Client: My target is a nucleoside deaminase from Streptomyces, or possibly one domain of it: MWLAIEQARRNPEWPFGAVIVDTRTGEVLGSGVNTGDDSPLLHGEVVAMNDYVRRQGNQGWADTTLYTTGEPCSMCMSAMAWANLRRVVWASSIDDIRRTGVIQIDLTARQVAASARSFYKPVLLLGGVLADHTNHLFREAQRLRESLPDASGVQHG

The starting minibinder is: VVLSVDRDSPEQRAFLERLAENLRADPRFSSAVLRDAGEELRAYVPMEGRSDAETGAAAYRVLQQM

The two are predicted to dock like this:
């Protein structure tokens, strides 16, 4: 989780950081931070998954754990379901992030996983890990955005 | 500090129960409790005169040893 928080610090206005690790060894196999300025698809989790594929190929997801500073949105959680990425650990919940002023789709990672139950059986969906640290990051990010508002209209996640 | 798993998954429940047992071995977290809440099983970790951030970091160190 601390490495996902380190990734998040690379984008202080949108502190969505993620790492993908080998569950047995803890080796970092992919990493990323929100790069929504480049594309609305590039959430921290998607960036980390793309980095994983570049380094490891499109394989071995079931033996990995994804750590993320924010509960995956429905787009990212669906991508994990398609990949059979079965261990997901997050810090701040969607509700925690929304309370700081960030727009969130009103659909939880657990609800998305439940809707994919016919083909996706996650081993661990663990929430709240270091949420008190990441809730502070999201509050600081909101203060930064309020001082220099973005006029693009693009939502980040 | 609140940690959560899927309430309806026996494997996830067992994981959070093991985490709570390991936390209770530390006198700082001896009052940690598990409760069902909506679709979640939650572990409530006491703050005992510490900040949420300090409590969360200490609980995460126990989790890393699992």
């Amino acid at each position: 989780m601390w490495l996902a928080i380190e990734q998040a610090r690379r984008n202080p206005e949108w502190p969505f950081g993620a790492v993908i690790v080998d569950t047995r060894t803890g080796e970092v196999l992919g990493s990323g931070v929100n790069t929504g300025d480049d594309s609305p698809l590039l959430h921290g989790e998607v960036v980390a998954m793309n980095d994983y594929v570049r380094r490891q190929g499109n394989q071995g997801w079931a033996d990995t754990t994804l750590y993320t500073t924010g509960e995956p949105c429905s787009m990212c959680m669906s991508a994990m379901a398609w990949a059979n990425l079965r261990r997901v650990v997050w810090a701040s919940s969607i509700d925690d992030i929304r309370r700081t002023g960030v727009i969130q789709i009103d659909l939880t990672a657990r609800q998305v996983a439940a809707s994919a139950r016919s083909f996706y059986k996650p081993v661990l969906l663990l929430g709240g890990v270091l949420a008190d640290h990441t809730n502070h990051l999201f509050r600081e990010a909101q203060r930064l955005r309020e001082s220099l508002p973005d006029a693009s209209g693009v939502q980040h996640g | 500090v609140v940690l959560s798993v899927d309430r309806d998954s026996p494997e996830q429940r067992a994981f959070l129960e093991r985490l709570a047992e390991n936390l209770r071995a530390d006198p700082r977290f001896s009052s940690a409790v598990l409760r069902d809440a909506g679709e979640e099983l939650r572990a409530y970790v006491p703050m005992e005169g510490r900040s949420d951030a300090e409590t969360g970091a200490a609980a995460y160190r126990v989790l890393q040893q699992m």

Consultant: All structures and binding changes here come from a model's assessment of each mutant's interface, not from measurement.

Client: Is D to N at binder position 52 predicted to improve on the starting design?

Consultant: No, it is a large step backward. D52, in the second helix, lies against the target's D132, so removing a like charge might seem helpful. But N52 rests on target L130 instead, and the binder's Y60 loses its hold on target M1 and W2. That loss may outweigh new contacts with target L126 and T23. The start remains the baseline.

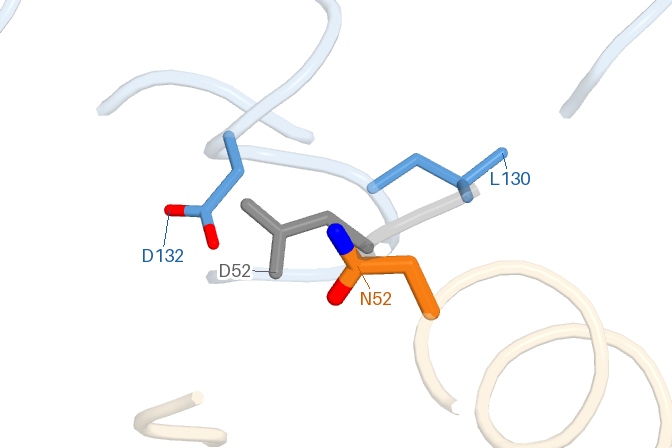
D to N at position 52 near target L130 and D132, with the old binder laid onto the new pose; old side chains are gray, new ones orange and target residues blue. Throughout, dashed lines are the polar contacts of just the one model drawn; the description keeps to bonds found in a majority of the models.

Client: With R to K at position 50 and A to K at position 53, is the mutant a poorer binder?

Consultant: No, it is predicted to bind better, and becomes the baseline. Loop position 50 has no steady target contact either way. In the second helix, A53 only grazes target D132 and H133, while K53 packs against both. A long, positive side chain plausibly suits that acidic spot, though neither mutation is tested alone.

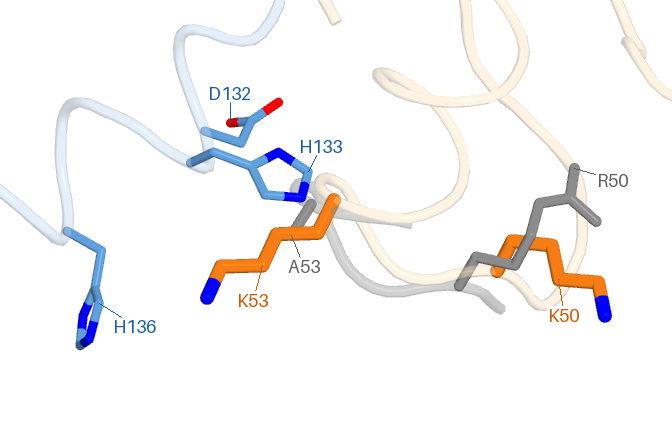
A to K at position 53 and R to K at position 50, with target D132, H133 and H136.

Client: What do F to L at position 15 and A to G at position 57 do to binding?

Consultant: They weaken predicted binding sharply, leaving no reliable placement on the target. F15, in the first helix, packs against target L124, and A57 brushes target W2 and L130. Leucine offers less surface and glycine can loosen a helix, so either could be responsible.

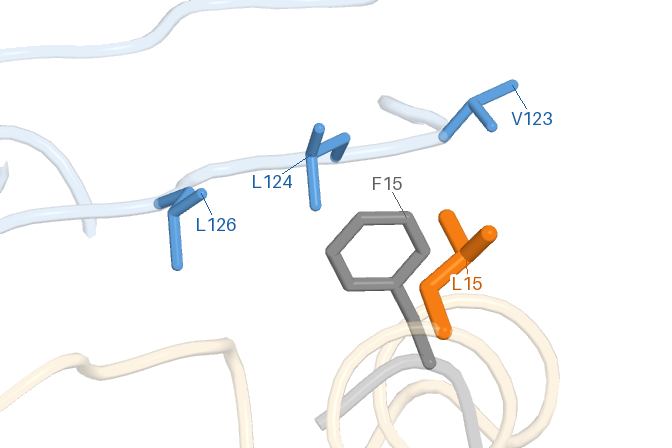
F to L at position 15, with target V123, L124 and L126.

Client: How do E to Y at position 40 and Y to V at position 60 affect recognition?

Consultant: Predicted recognition suffers badly, and the model cannot settle on a pose. E40, on the third strand, forms a salt bridge with target R110. Y60 covers target M1, W2, V129 and L130 and hydrogen-bonds to M1's backbone. Tyrosine cannot supply the charge, nor valine the reach and hydroxyl.

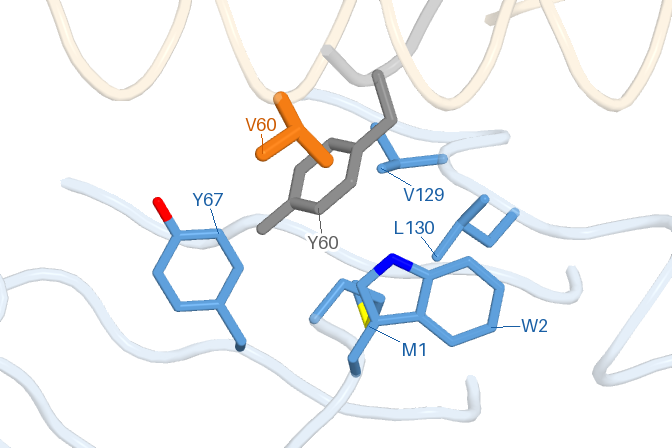
Y to V at position 60, laid onto the earlier pose, with target M1, W2, Y67, V129 and L130.

Client: Would I regret ordering D to N at position 52 on the current baseline?

Consultant: Probably, since predicted binding gets much worse. D52 sits against target D132, whereas the N52 mutant has no dependable pose. Relieving repulsion is evidently not enough here, and the contacts do not say why.

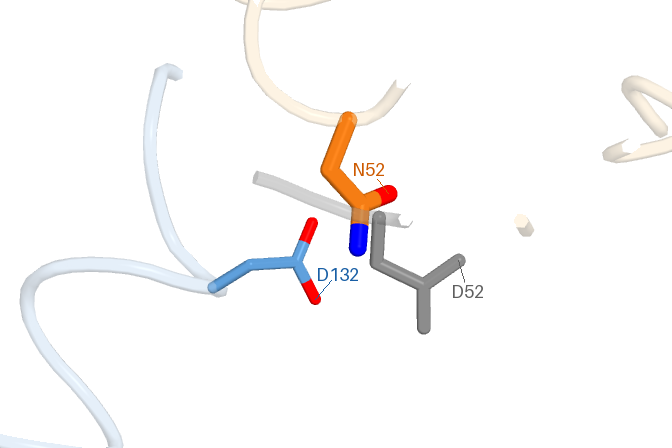
D to N at position 52, laid onto the earlier pose, with target D132.

Client: Is binding worse or better with Q to I at position 12 and A to W at position 57?

Consultant: Far worse in the prediction, with no convincing complex. Q12, in the first helix, lies along target V123, L124 and L125 and hydrogen-bonds to L125's backbone, which an isoleucine side chain cannot do. Tryptophan may also crowd target W2 and L130, which A57 only skims.

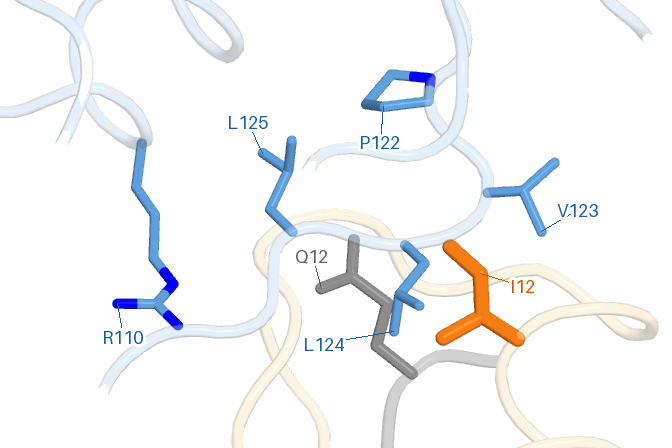
Q to I at position 12, with target R110 and P122 through L125.

Client: Is E to S at position 11 predicted to be an improvement?

Consultant: No, a large step backward. E11, in the first helix, packs against target V123, which the shorter serine hardly reaches. The binder shifts, gaining contacts with target L126, L130 and D132's backbone, but K53 leaves target D132 and H133, and Y60 loses its hydrogen bond. A small contact may help set the whole orientation.

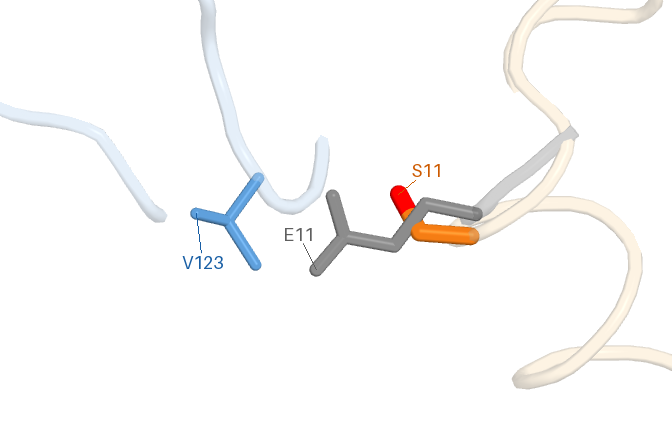
E to S at position 11, with target V123.

Client: Does R to E at position 61 make a poorer binder?

Consultant: No, a better one by prediction, and it becomes the baseline. Neither residue at this second-helix position makes steady contact with the target. The charge reversal might act through overall electrostatics or the binder's fold, but the contacts offer no explanation.

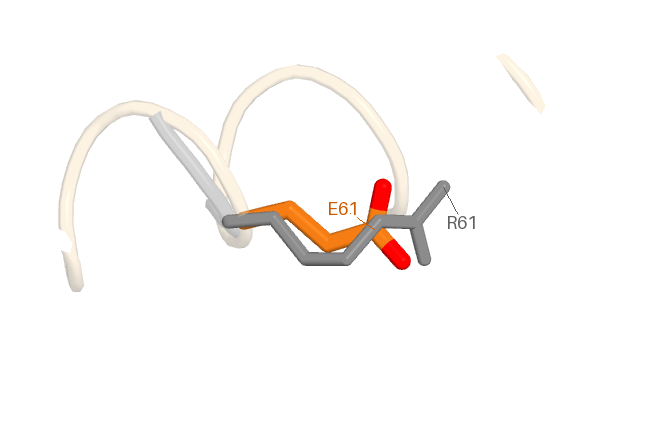
R to E at position 61, with no target residue close enough to draw.

Client: What happens to binding with K to I at position 53 and L to E at position 63?

Consultant: It is predicted to weaken greatly, and no trustworthy pose emerges. In the baseline, K53 meets target D132, H133 and H136, while L63, further along that helix, packs against target L126 and V129. The mutant offers a hydrophobic residue to the polar patch and a charge to the hydrophobic one, and both look mismatched.

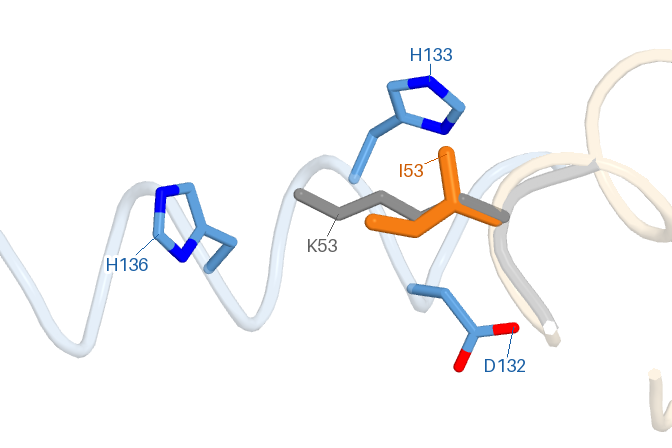
K to I at position 53, with target D132, H133 and H136.

Client: How is recognition affected by S to A at position 4 and E to K at position 11?

Consultant: It suffers heavily in the model. A4, on the first strand, keeps the backbone hydrogen bonds to target R110 and G127 but lacks serine's side-chain bond to R110. The binder's E39 also loses its bond to target T108. Position 11 just grazes target V123 either way. The missing hydroxyl is a plausible cause, but so is the charge reversal.

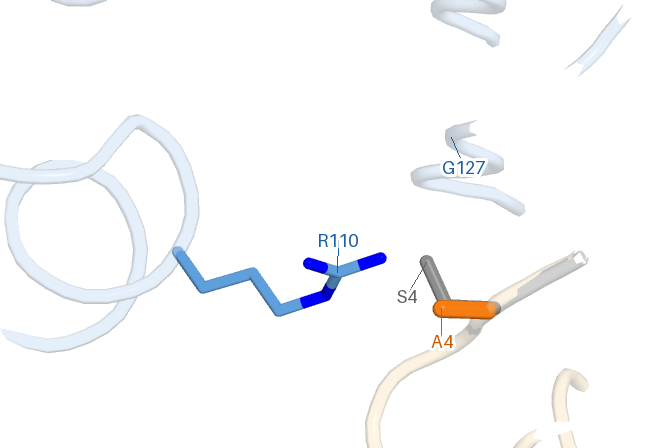
S to A at position 4, with target R110 and G127.

Client: Now that the baseline carries E61, would I regret ordering D to N at position 52?

Consultant: Not really, as predicted binding is about unchanged. N52 stays against target D132, without the like charge. The same mutation was very costly on earlier baselines, so its effect seems to depend on the rest of the binder. The baseline keeps D52.

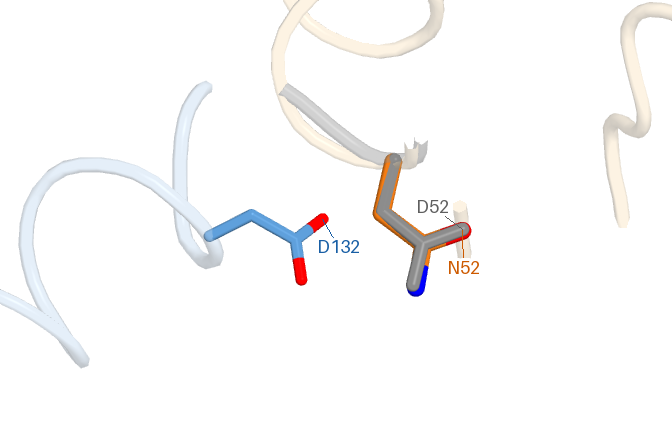
D to N at position 52, with target D132.

Client: Is binding worse or better with E to D at position 11 and Q to H at position 12?

Consultant: Much worse, the model predicts, and the pose becomes uncertain. Aspartate keeps the charge but has less reach toward target V123. Histidine can hydrogen-bond, yet its ring may not reproduce glutamine's fit against target V123, L124 and the L125 backbone. Their effects cannot be separated.

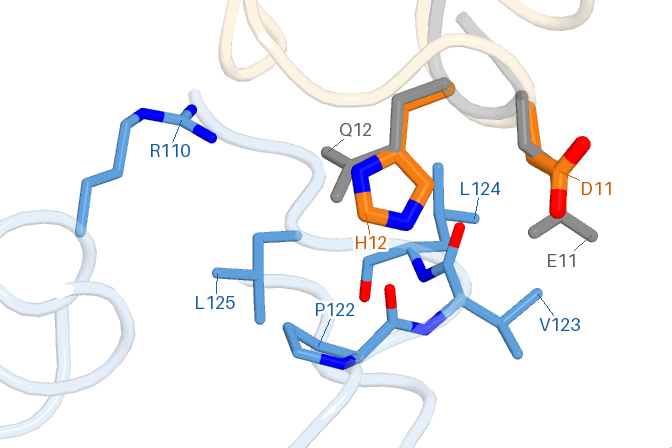
Q to H at position 12 and E to D at position 11, laid onto the earlier pose, with target R110 and P122 through L125.

Client: Are S to D at position 4 and E to A at position 11 predicted to improve on the baseline?

Consultant: No, they are a major setback, with no credible pose. Aspartate might seem a natural partner for target R110, but it may not fit where S4 bonds to R110 and pairs with target G127. Alanine probably gives up the light touch on target V123, and shortening position 11 to serine was already costly by itself.

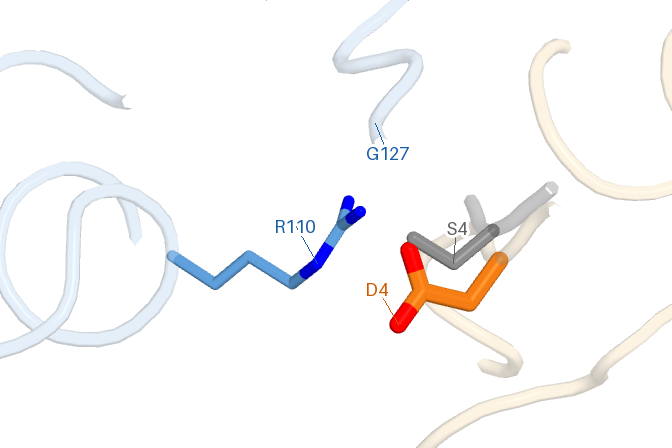
S to D at position 4, laid onto the earlier pose, with target R110 and G127.

Client: Is the mutant with R to A at position 7 a poorer binder?

Consultant: Yes, it is predicted to be poorer. This loop position has no steady target contact before or after, so no lost interaction accounts for it. The arginine may support the turn between the first strand and helix.

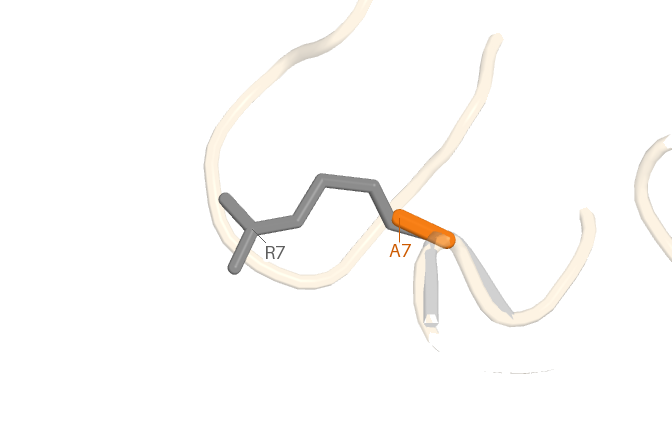
R to A at position 7, with no target residue close enough to draw.

Client: What do L to E at position 16 and E to K at position 40 do to binding?

Consultant: They weaken it severely in the prediction, which finds no firm placement. L16, in the first helix, lightly touches target L126, an unpromising neighbour for a charge. K40 replaces the salt-bridge partner of target R110 with a residue likely to repel it. Either could do the damage.

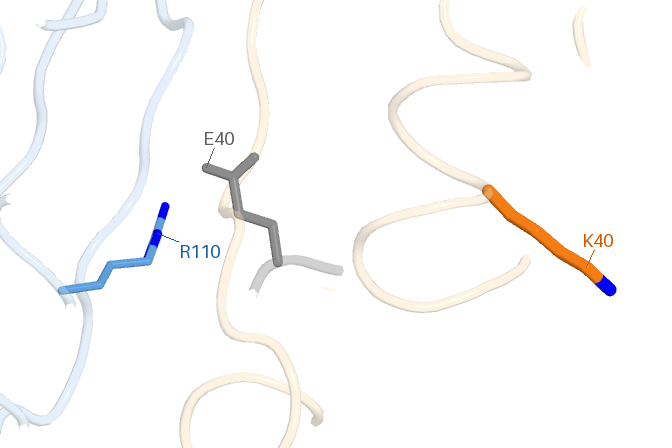
E to K at position 40, laid onto the earlier pose, with target R110.

Client: What is the effect of A to L at position 43 on recognition?

Consultant: Predicted recognition suffers. Neither residue at this third-strand position contacts the target steadily. The extra bulk might disturb the binder's own packing, but the interface does not reveal the cause.

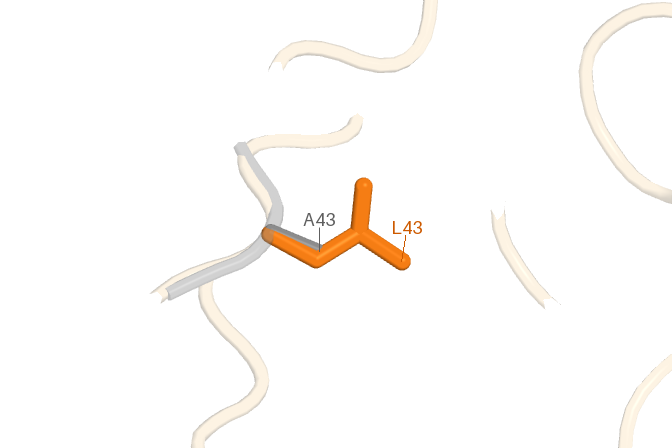
A to L at position 43, with no target residue close enough to draw.

Client: Would I regret ordering V to E at position 2 with L to K at position 3?

Consultant: Probably, because predicted binding falls steeply and the binder has no clear pose. V2 skims target G127 and G128, and L3 packs against target G128 and V129. That uncharged surface likely gives two charged side chains little in return for shedding water.

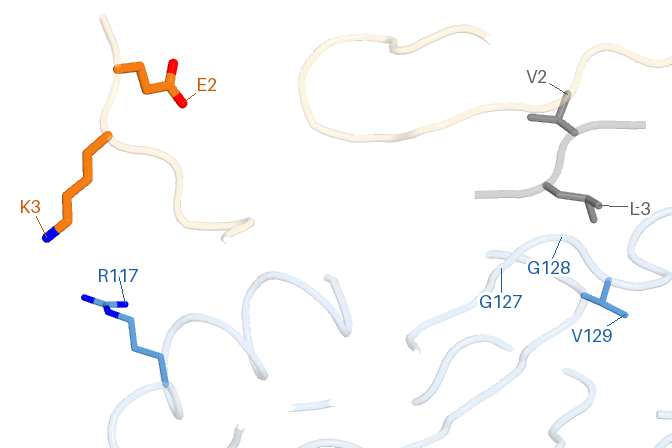
L to K at position 3 and V to E at position 2, laid onto the earlier pose, with target R117, G127, G128 and V129.

Client: Is binding worse or better with S to W at position 4?

Consultant: Far worse, as modelled. W4 keeps the backbone pairing with target G127 and packs against target S93, G127 and G128, but both hydrogen bonds to R110 disappear. The binder's E40 also loses its salt bridge to R110, and E39 its bond to target T108. The ring seems to break up a polar network that added packing cannot replace.

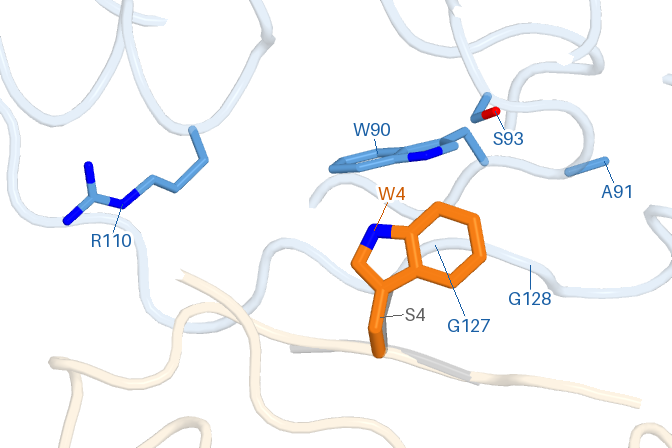
S to W at position 4, with target W90, A91, S93, R110, G127 and G128.

Client: Are P to S at position 46 and D to N at position 52 predicted to be an improvement?

Consultant: Yes, and both are carried forward. Position 46, on the third strand, has no steady target contact either way, and N52 packs against target D132 without the like charge. N52 alone made little difference on this baseline, which points to S46 or the combination. Serine may suit a strand better than proline does.

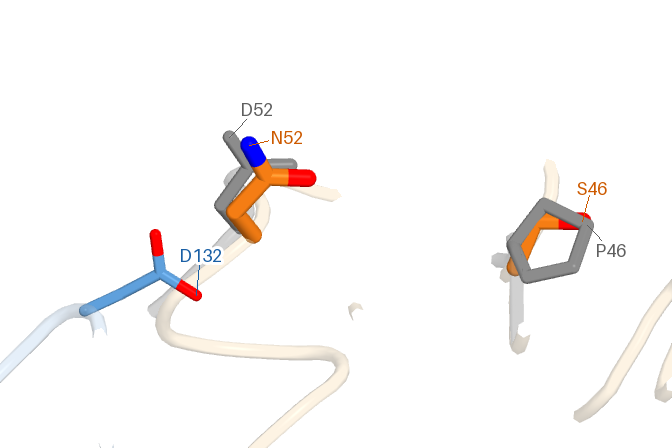
D to N at position 52 and P to S at position 46, with target D132.

Client: Which design is best overall?

Consultant: That last mutant, carrying S46, K50, N52, K53 and E61. It has a confidently modelled interface and is predicted to bind far better than the start: VVLSVDRDSPEQRAFLERLAENLRADPRFSSAVLRDAGEELRAYVSMEGKSNKETGAAAYEVLQQM

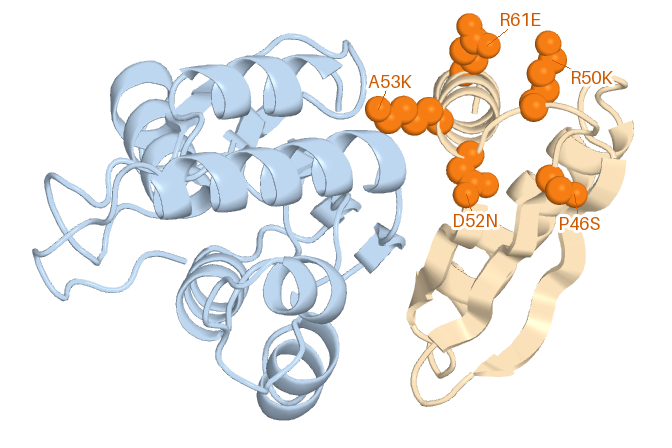
The final complex, with the target pale blue, the binder pale orange and side chains that differ from the start as orange spheres.

Client: What does this target want from a binder?

Consultant: The predictions favor a strand that pairs with target G127, with a small hydroxyl-bearing S4 and acidic E39 and E40 engaging target R110 and T108. They favor hydrophobic L3, F15 and L63 along the target's L124 to V129 stretch, Q12 bonding to L125's backbone, and Y60 covering target M1, W2, V129 and L130. Near target D132 and H133, they favor a long, positive K53, with neutral N52 suitable only in some backgrounds.

They disfavor bulk at position 4, shortening E11, charges on the hydrophobic contacts and losing the acid at position 40, although much of that evidence comes from paired mutations. Away from the interface, they favor E61 and keeping R7 and A43, for reasons the contacts leave open.